# Substitutions in a nanobody against an mRNA interferase

Target, an mRNA interferase from an Actinomycetota bacterium: MIYRRQVWLVSLDEETIGREQSGTRPALVLSNNDFNSRSNSGLVVIIPITTSIRPMASHVPVKQPEGGLMYDSSIMCEQVKSISTERLIRPFGTVSEATIGKVEEIISVLLELPF

Starting nanobody (VHH) binder: EVQLQASGGGLVQAGGSLRLSCAASGRTESIAITAWFRQAPGKEREFVTAIGWALGRTSYTDSVKGRFTISRDNAKNTVYLEMNSLKPEDTAVYYCATRGGGSTYGPTDPGGWDYWGQGTQVTVSS

Here is the predicted structure of the unmutated complex.
């Protein structure tokens, strides 16, 4: 099952453009458990994770082994996207509540949501 | 796992100022947001203000906007509440609380907060 705060290996290969992340890489599941458990959409909302550490305010650092990550990484909140659940390959682990809370704060700013 | 020490309360005349501190210890890496709540005699505990630890985004209840300022010093794991232009209606026990992310509670609901300090009394006389 797909749960919020999980890190999954995902395939993002097709039709990426510009600074969009491509290839097979870890991603954080951000969509809630009720949405993820319902199969009628076949979609999940994720945030790609990179080992290319950059000083960006929209990135949340995650130190290995959090989330089952093998390397120190960054969650790139500005690249939040919906993908097909068929792109999900296998789960790695789960990030902490503190990490998801930081992601939520950044997402709230990016999308002008209440805080 | 997280211990919170609230301090800085006291007795002050209307129009005065106080600065509250909330020092966190223990597993402080679990903290994403710190808030202040207050509880006046005979009333329910109510949300006052909150600050996020990633970007320092703040929110305030309407009755304190422009008078109260929340700030953080992440190096010291401490959150401050500067209270200015105090009114008798601000009299309450002030509690700090922390949480992680992923809560299903509304942000102002006390039930969504994981750890609480013991509170500090603020009394504003006319």
């Amino acid at each position: 099952m797909i749960y919020r705060r999980q890190v999954w290996l995902v395939s993002l290969d097709e039709e990426t453009i510009g600074r969009e992340q491509s290839g097979t890489r870890p991603a954080l599941v951000l969509s809630n458990n009720d949405f993820n458990s319902r199969s009628n959409s076949g979609l999940v909302v994720i945030i790609p994770i990179t080992t290319s550490i950059r000083p960006m305010a929209s990135h949340v650092p995650v130190k290995q082994p959090e989330g089952g990550l093998m390397y120190d990484s960054s969650i790139m909140c500005e690249q939040v996207k919906s993908i097909s659940t068929e792109r999900l390959i296998r789960p790695f682990g789960t990030v902490s509540e503190a990490t998801i809370g930081k992601v939520e704060e950044i997402i709230s700013v990016l999308l002008e949501l209440p805080f | 796992e997280v211990q919170l020490q609230a301090s800085g309360g006291g007795l002050v005349q209307a129009g005065g100022s106080l600065r509250l501190s909330c020092a966190a210890s223990g597993r402080t890496e679990s903290i994403a947001i710190t808030a202040w709540f207050r509880q006046a005699p005979g009333k329910e505990r109510e949300f006052v203000t909150a600050i996020g630890w990633a970007l320092g985004r703040t929110s305030y209840t309407d009755s304190v906007k422009g008078r109260f300022t929340i700030s953080r010093d992440n190096a010291k794991n401490t959150v401050y509440l500067e209270m200015n232009s105090l009114k008798p209606e601000d009299t309450a026990v002030y509690y700090c609380a922390t949480r992680g992310g992923g809560s299903t509670y509304g942000p102002t609901d006390p039930g969504g907060w994981d750890y609480w300090g013991q509170g500090t009394q603020v009394t504003v006389s006319s």

The site on the target comprises the helical residues E97, A98, I100, G101, K102, E104, E105, I106, S108 and V109, and the loop residues R4, A57, L113, P114 and F115. Numbering is sequential along each chain, with no antibody scheme applied.

Every structure and binding outcome here is a computer prediction, and none is measured. Each variant carries substitutions in the binder and is compared with the parent, the best design up to that point.

## L to I at position 55, G to D at position 101

The binder's L55, in CDR2, packs against target E105, I106 and V109. Its G101, in CDR3, shares a backbone-to-backbone hydrogen bond with target E97. What do isoleucine and aspartate do here?

Prediction: The pair is predicted to impair binding, and the parent stays. No reliable pose emerges. Aspartate may be repelled by target E97, or isoleucine may fit less well.

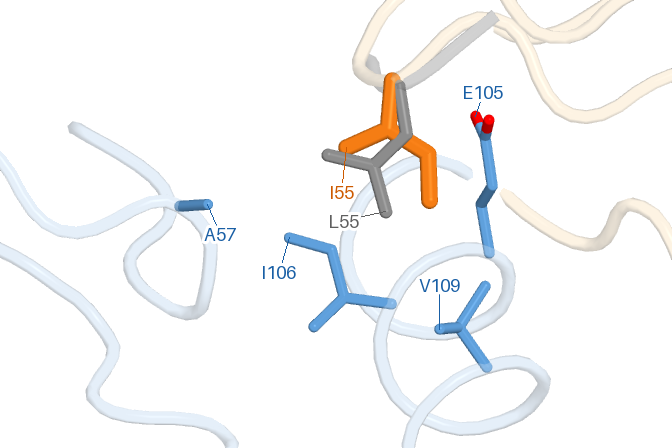
L to I at position 55, overlaid on the parent's pose near target E105, I106 and V109, with the old side chain gray, the new one orange and target residues blue. Only one of the repeated predictions is pictured each time, with dashes for its possible hydrogen bonds; a bond that most other predictions lack is treated as absent in the text.

## L to T at position 55, G to N at position 102

Besides packing, the binder's L55 hydrogen-bonds to target E105 through its backbone, as its G102 does to target E104. How do two polar replacements fare?

Prediction: Together they are predicted to be harmful and are dropped. The pose is uncertain. Threonine may cover the hydrophobic patch poorly, though asparagine could also be responsible.

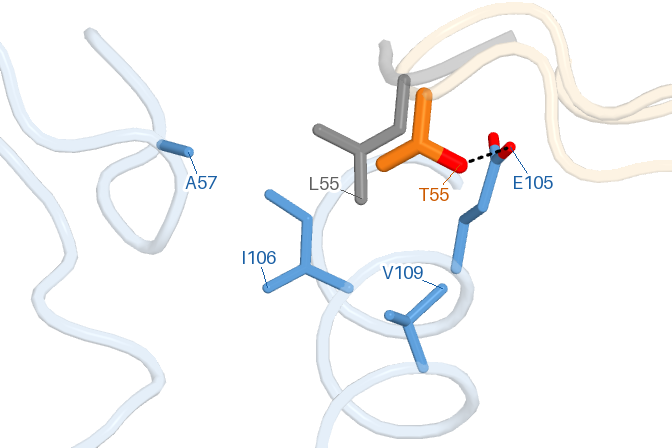
L to T at position 55, with target E105, I106 and V109.

## R to Y at position 57, G to R at position 101

The binder's R57 lies against target E105, S108 and F115 and hydrogen-bonds to E105, S108 and the L113 backbone. Its G101 bonds to target E97. What follows when tyrosine and arginine take their places?

Prediction: Binding is predicted to be impaired, so the parent stands. Without a dependable pose, the two effects cannot be separated.

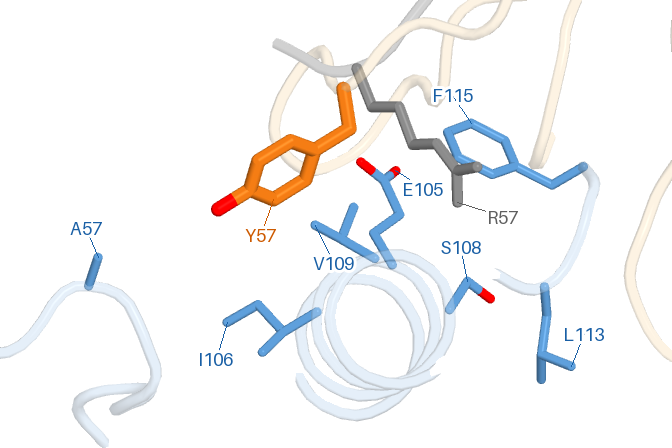
R to Y at position 57, with target E105, S108, L113 and F115.

## G to T at position 56, G to P at position 100

The backbone of the binder's G56 bonds to target E105, while its G100 only grazes target E97 and A98. What is the effect of replacing both glycines?

Prediction: This variant is predicted to be harmful and is set aside. Its placement is unclear. Both newcomers restrict the backbone, which might disfavor the loop shapes needed.

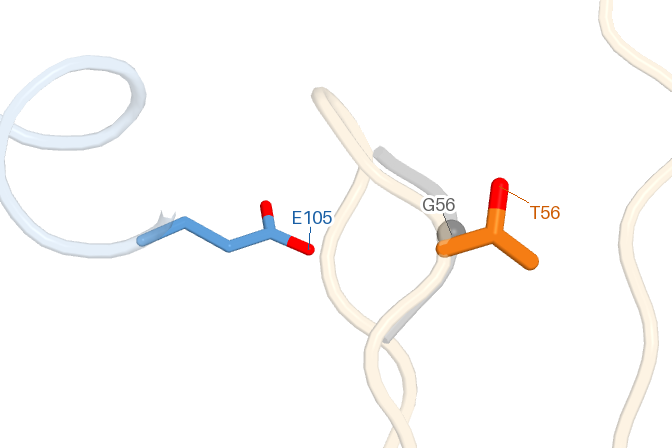
G to T at position 56, beside target E105.

## S to Y at position 30, R to Y at position 57

The binder's S30, in CDR1, brushes target A98, and its R57 reaches target E105, S108, L113 and F115. How does tyrosine at both positions compare?

Prediction: The pair is predicted to be harmless, with no real gain, and the parent remains. Y30 still just brushes A98. Y57 loses the hydrogen bond to target S108 but keeps the other contacts and adds target V109. An aromatic ring apparently can substitute here, which casts suspicion on arginine at binder position 101 in the earlier pairing.

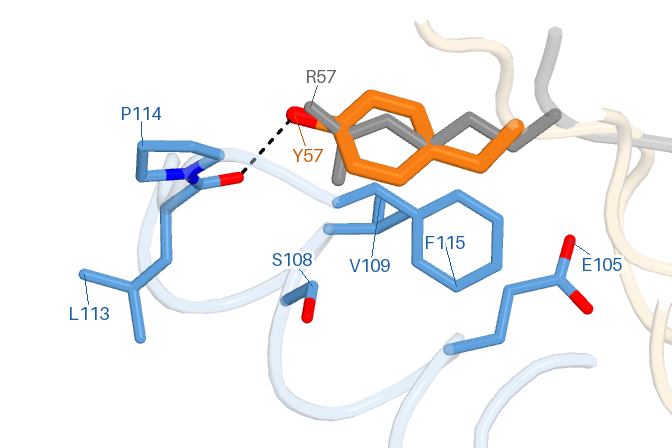
R to Y at position 57, with target E105, S108, V109, L113 and F115.

## T to A at position 58

The binder's T58, in CDR2, makes marginal contact with target F115. What does shortening it do?

Prediction: The substitution is predicted to improve binding, and this variant becomes the parent. A58 has no lasting contact with the target, so contacts do not explain the gain.

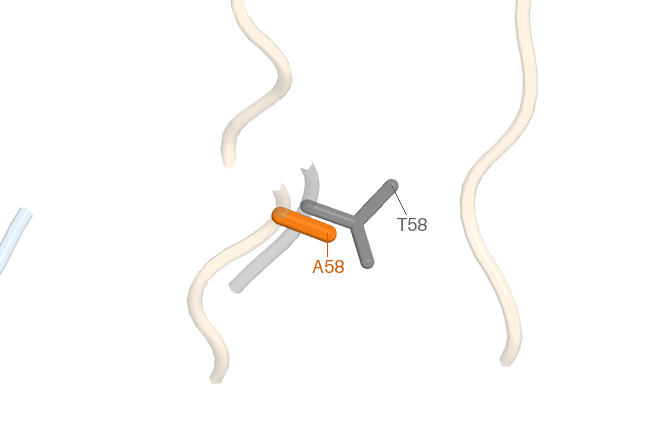
T to A at position 58, with no target residue near enough to draw.

## A to V at position 32, G to N at position 102

The binder's A32 rests against target A98 and G101, and its G102 bonds to target E104. How do larger residues fare?

Prediction: They are predicted to be very harmful and are discarded. No trustworthy pose results. Valine may crowd the helix, but asparagine at 102 now features in two setbacks, so either is suspect.

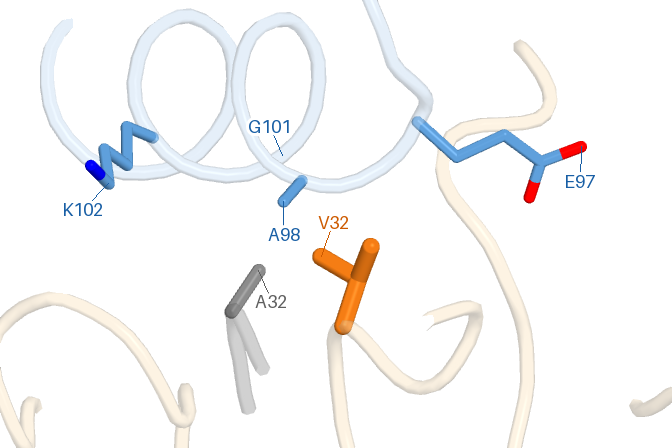
A to V at position 32, with target E97, A98, G101 and K102.

## G to Q at position 52, A to V at position 54

In CDR2, the binder's G52 skims target E105 and F115. Its A54 packs against target K102 and bonds to E105 through the backbone. What comes of adding bulk to both?

Prediction: The pair is predicted to impair binding severely, leaving the parent in place. The pose is unresolved. Extra bulk might push the loop away from target E105.

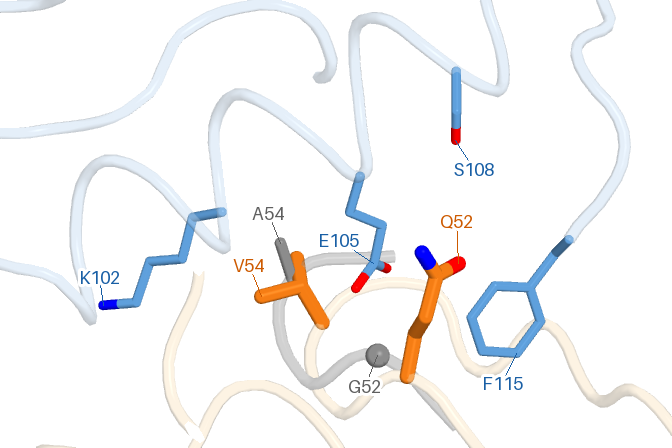
G to Q at position 52 and A to V at position 54, with target K102, E105, S108 and F115.

## G to K at position 56, S to V at position 59

The binder's G56 bonds to target E105, and its S59 hydrogen-bonds to the backbone of target F115. How do lysine and valine compare?

Prediction: This combination is predicted to be strongly harmful and is not kept. It has no convincing pose. Valine lacks serine's hydroxyl, which may matter, but lysine's share is unknown.

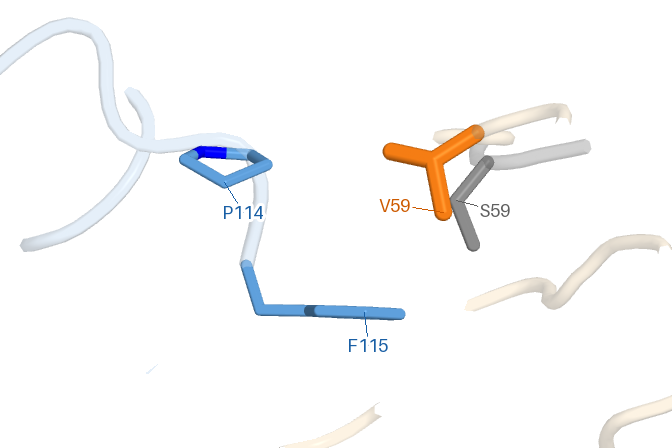
S to V at position 59, with target P114 and F115.

## G to D at position 56, S to T at position 59

The same two binder residues bond to target E105 and F115. What happens with aspartate and threonine?

Prediction: Binding is predicted to improve greatly, making this the new parent. D56 retains the backbone bond to E105, while T59 packs against F115 in place of serine's hydrogen bond. Threonine's methyl group may suit the aromatic ring, though neither substitution can be credited alone. Position 56 evidently need not be glycine, and it accepts an acid despite the nearby glutamate.

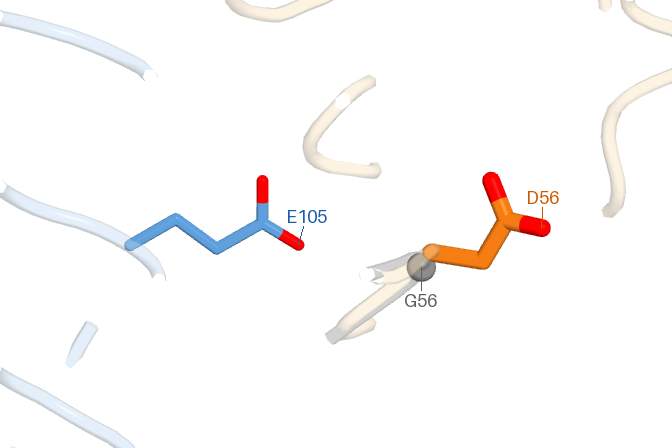
G to D at position 56, beside target E105.

## I to L at position 31

The binder's I31, in CDR1, lightly touches target A98 and K102. What does its isomer do?

Prediction: Leucine is predicted to impair binding, so I31 stays. L31 grazes only A98. So small a contact change explains little, and the different branching may instead affect the loop's shape.

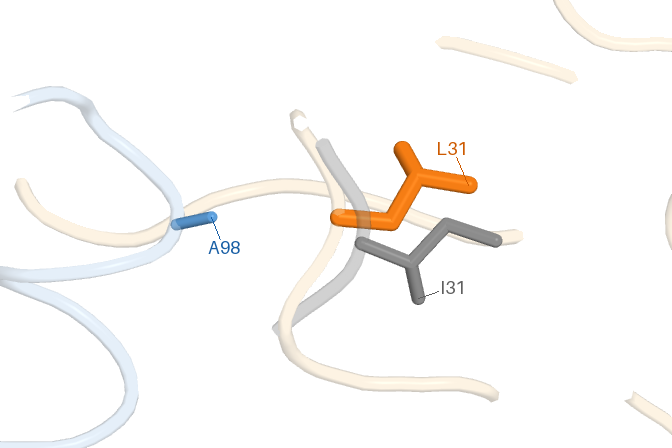
I to L at position 31, near target A98.

## I to W at position 33, A to E at position 54

The binder's I33 packs against target F115. Its A54 now sits against target K102 and I106, still bonding to E105. How do tryptophan and glutamate fare?

Prediction: They are predicted to be highly harmful and are rejected. The binder cannot be placed with confidence. Either could be too large, and glutamate might be repelled by target E105 despite the neighboring K102.

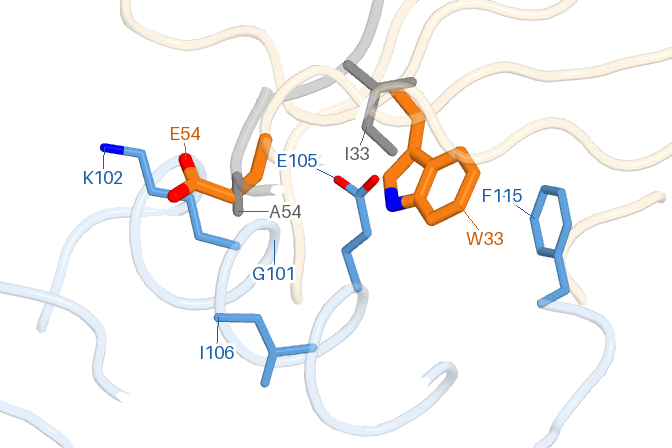
I to W at position 33 and A to E at position 54, with target K102, E105, I106 and F115.

## S to E at position 30, T to S at position 108

The binder's S30 brushes target A98, and its T108, in CDR3, has no persistent target contact. What do these peripheral substitutions do?

Prediction: The pair is predicted to be helpful and is carried forward. The binder's E30 still only brushes A98, and its S108 gains no stable contact, so the interface offers no clear explanation.

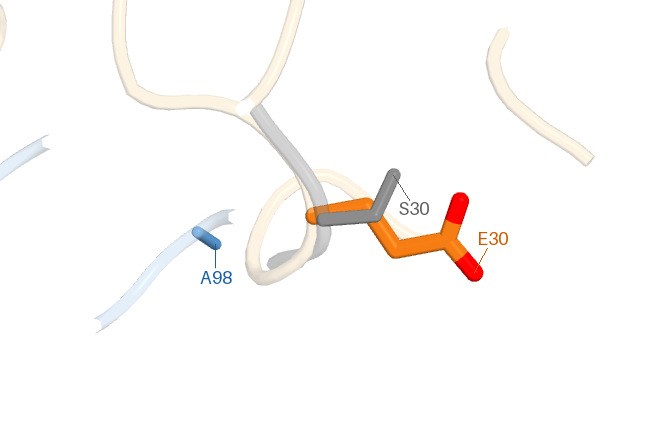
S to E at position 30, near target A98.

## A to Y at position 54

The binder's A54 packs against target K102 and I106 and bonds to E105. What does an aromatic side chain do here?

Prediction: Tyrosine is predicted to impair binding sharply, and alanine stays. Y54 keeps those contacts, adds packing against target V60 and bonds to the target H59 backbone. However, the binder's A32 loses target A98, its W53 loses a backbone bond to target E105, and its L55 loses target V109. The ring probably displaces the binder, costing more than it adds.

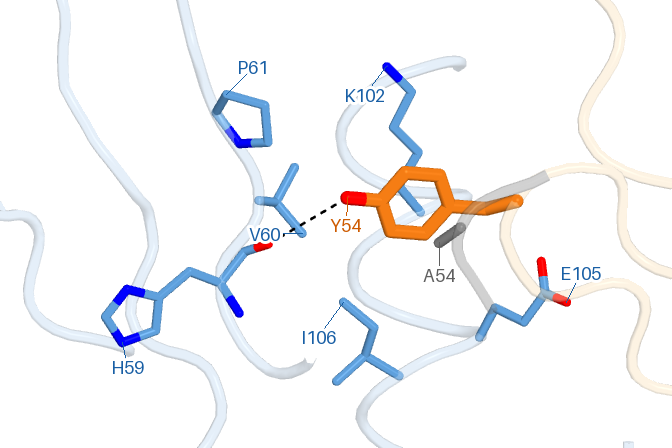
A to Y at position 54, with target H59, V60, K102, E105 and I106.

## A to S at position 54, G to S at position 101

The binder's A54 meets target K102, E105 and I106, and its G101 bonds to target E97. How do two serines compare?

Prediction: Even these small substitutions are together predicted to be very harmful, and the parent holds. No clear pose is found. Position 54 may need a tiny nonpolar group, or position 101 may need glycine's flexibility.

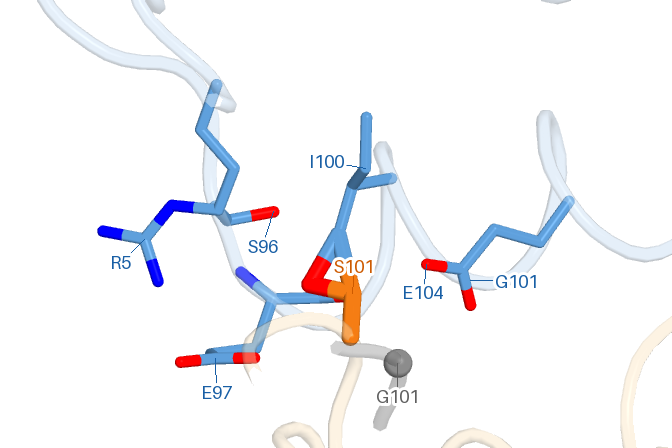
G to S at position 101, with target E97, I100, G101 and E104.

## P to M at position 107, W to Y at position 113

Neither P107 nor W113, both in the binder's CDR3, touches the target consistently. What do methionine and tyrosine change?

Prediction: This variant is predicted to improve binding and takes over as parent. M107 packs against target F115, while Y113 forms no regular contact. The binder's A54 also gains packing against target E105, and its T59 regains packing against F115. Methionine's flexible, nonpolar chain plausibly helps enclose that ring, although tyrosine may contribute indirectly.

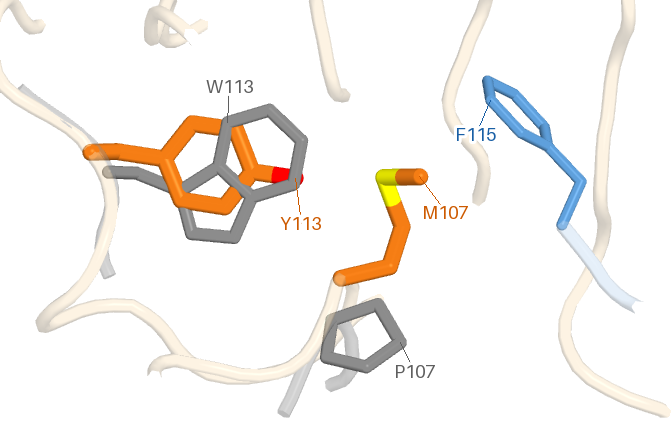
P to M at position 107 and W to Y at position 113, with target F115.

## G to N at position 100

The binder's G100 has only glancing contact with target E97 and A98. What does asparagine do on its own?

Prediction: It is predicted to be severely harmful, so glycine remains. The pose becomes uncertain. With so little contact to lose, the likelier cause is crowding or an altered CDR3 shape.

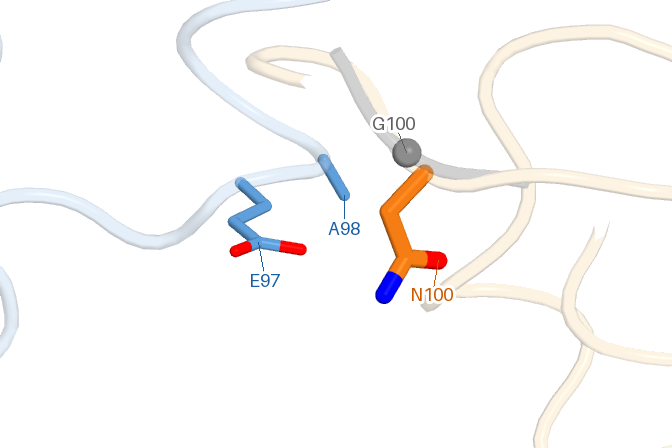
G to N at position 100, with target E97 and A98.

## G to I at position 100, G to W at position 102

The binder's G100 grazes target E97 and A98, and its G102 bonds to target E104. How do large hydrophobic residues fare?

Prediction: The pair is predicted to impair binding greatly and is not adopted. There is no reliable pose. Side chains here may keep the loop's backbone from approaching the helix.

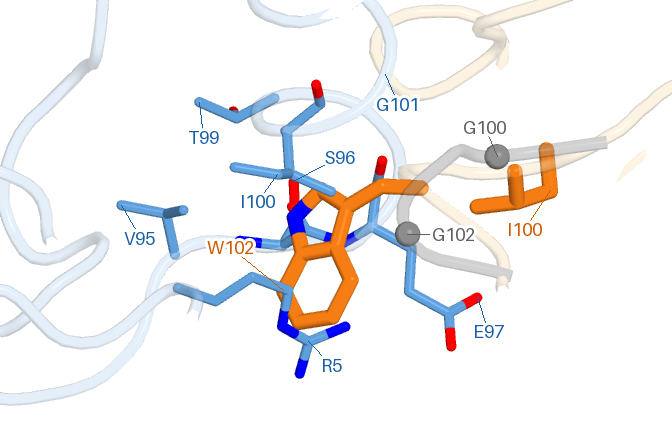
G to I at position 100 and G to W at position 102, overlaid on the parent's pose near target R5, S96, E97 and I100.

## The final design

The best design overall: EVQLQASGGGLVQAGGSLRLSCAASGRTEEIAITAWFRQAPGKEREFVTAIGWALDRATYTDSVKGRFTISRDNAKNTVYLEMNSLKPEDTAVYYCATRGGGSTYGMSDPGGYDYWGQGTQVTVSS

It carries S to E at position 30, G to D at 56, T to A at 58, S to T at 59, P to M at 107, T to S at 108 and W to Y at 113. Its predicted binding is far better than that of the starting design, and its interface is modelled with confidence.

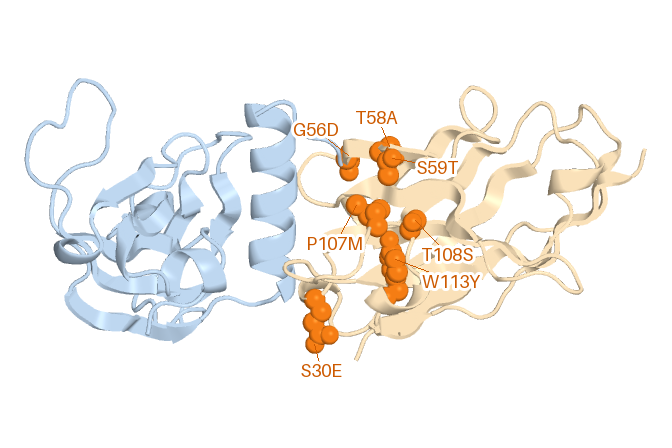
The final complex, with the target pale blue, the binder pale orange and side chains that differ from the start as orange spheres.

## What this target wants from a binder

The predictions favor a CDR2 whose backbone, from binder position 53 through 57, hydrogen-bonds to target E105. Alanine suits position 54, and leucine at 55 covers target A57, I106 and V109. Aspartate works at 56 alongside threonine at 59. At 57, arginine bonds to target S108 and L113, though tyrosine appears tolerable. Around target F115, the predictions favor packing from the binder's T59 and M107.

They also favor staying small against the helix, with the binder's A32 on target A98 and G101, and glycines at binder positions 100 to 102, the last two bonding to target E97 and E104. Every variant that alters one of these glycines or A54 is predicted to bind less well, although most carry a second substitution. The clearest things to avoid, each tested alone, are tyrosine at 54, asparagine at 100 and, less severely, leucine at 31.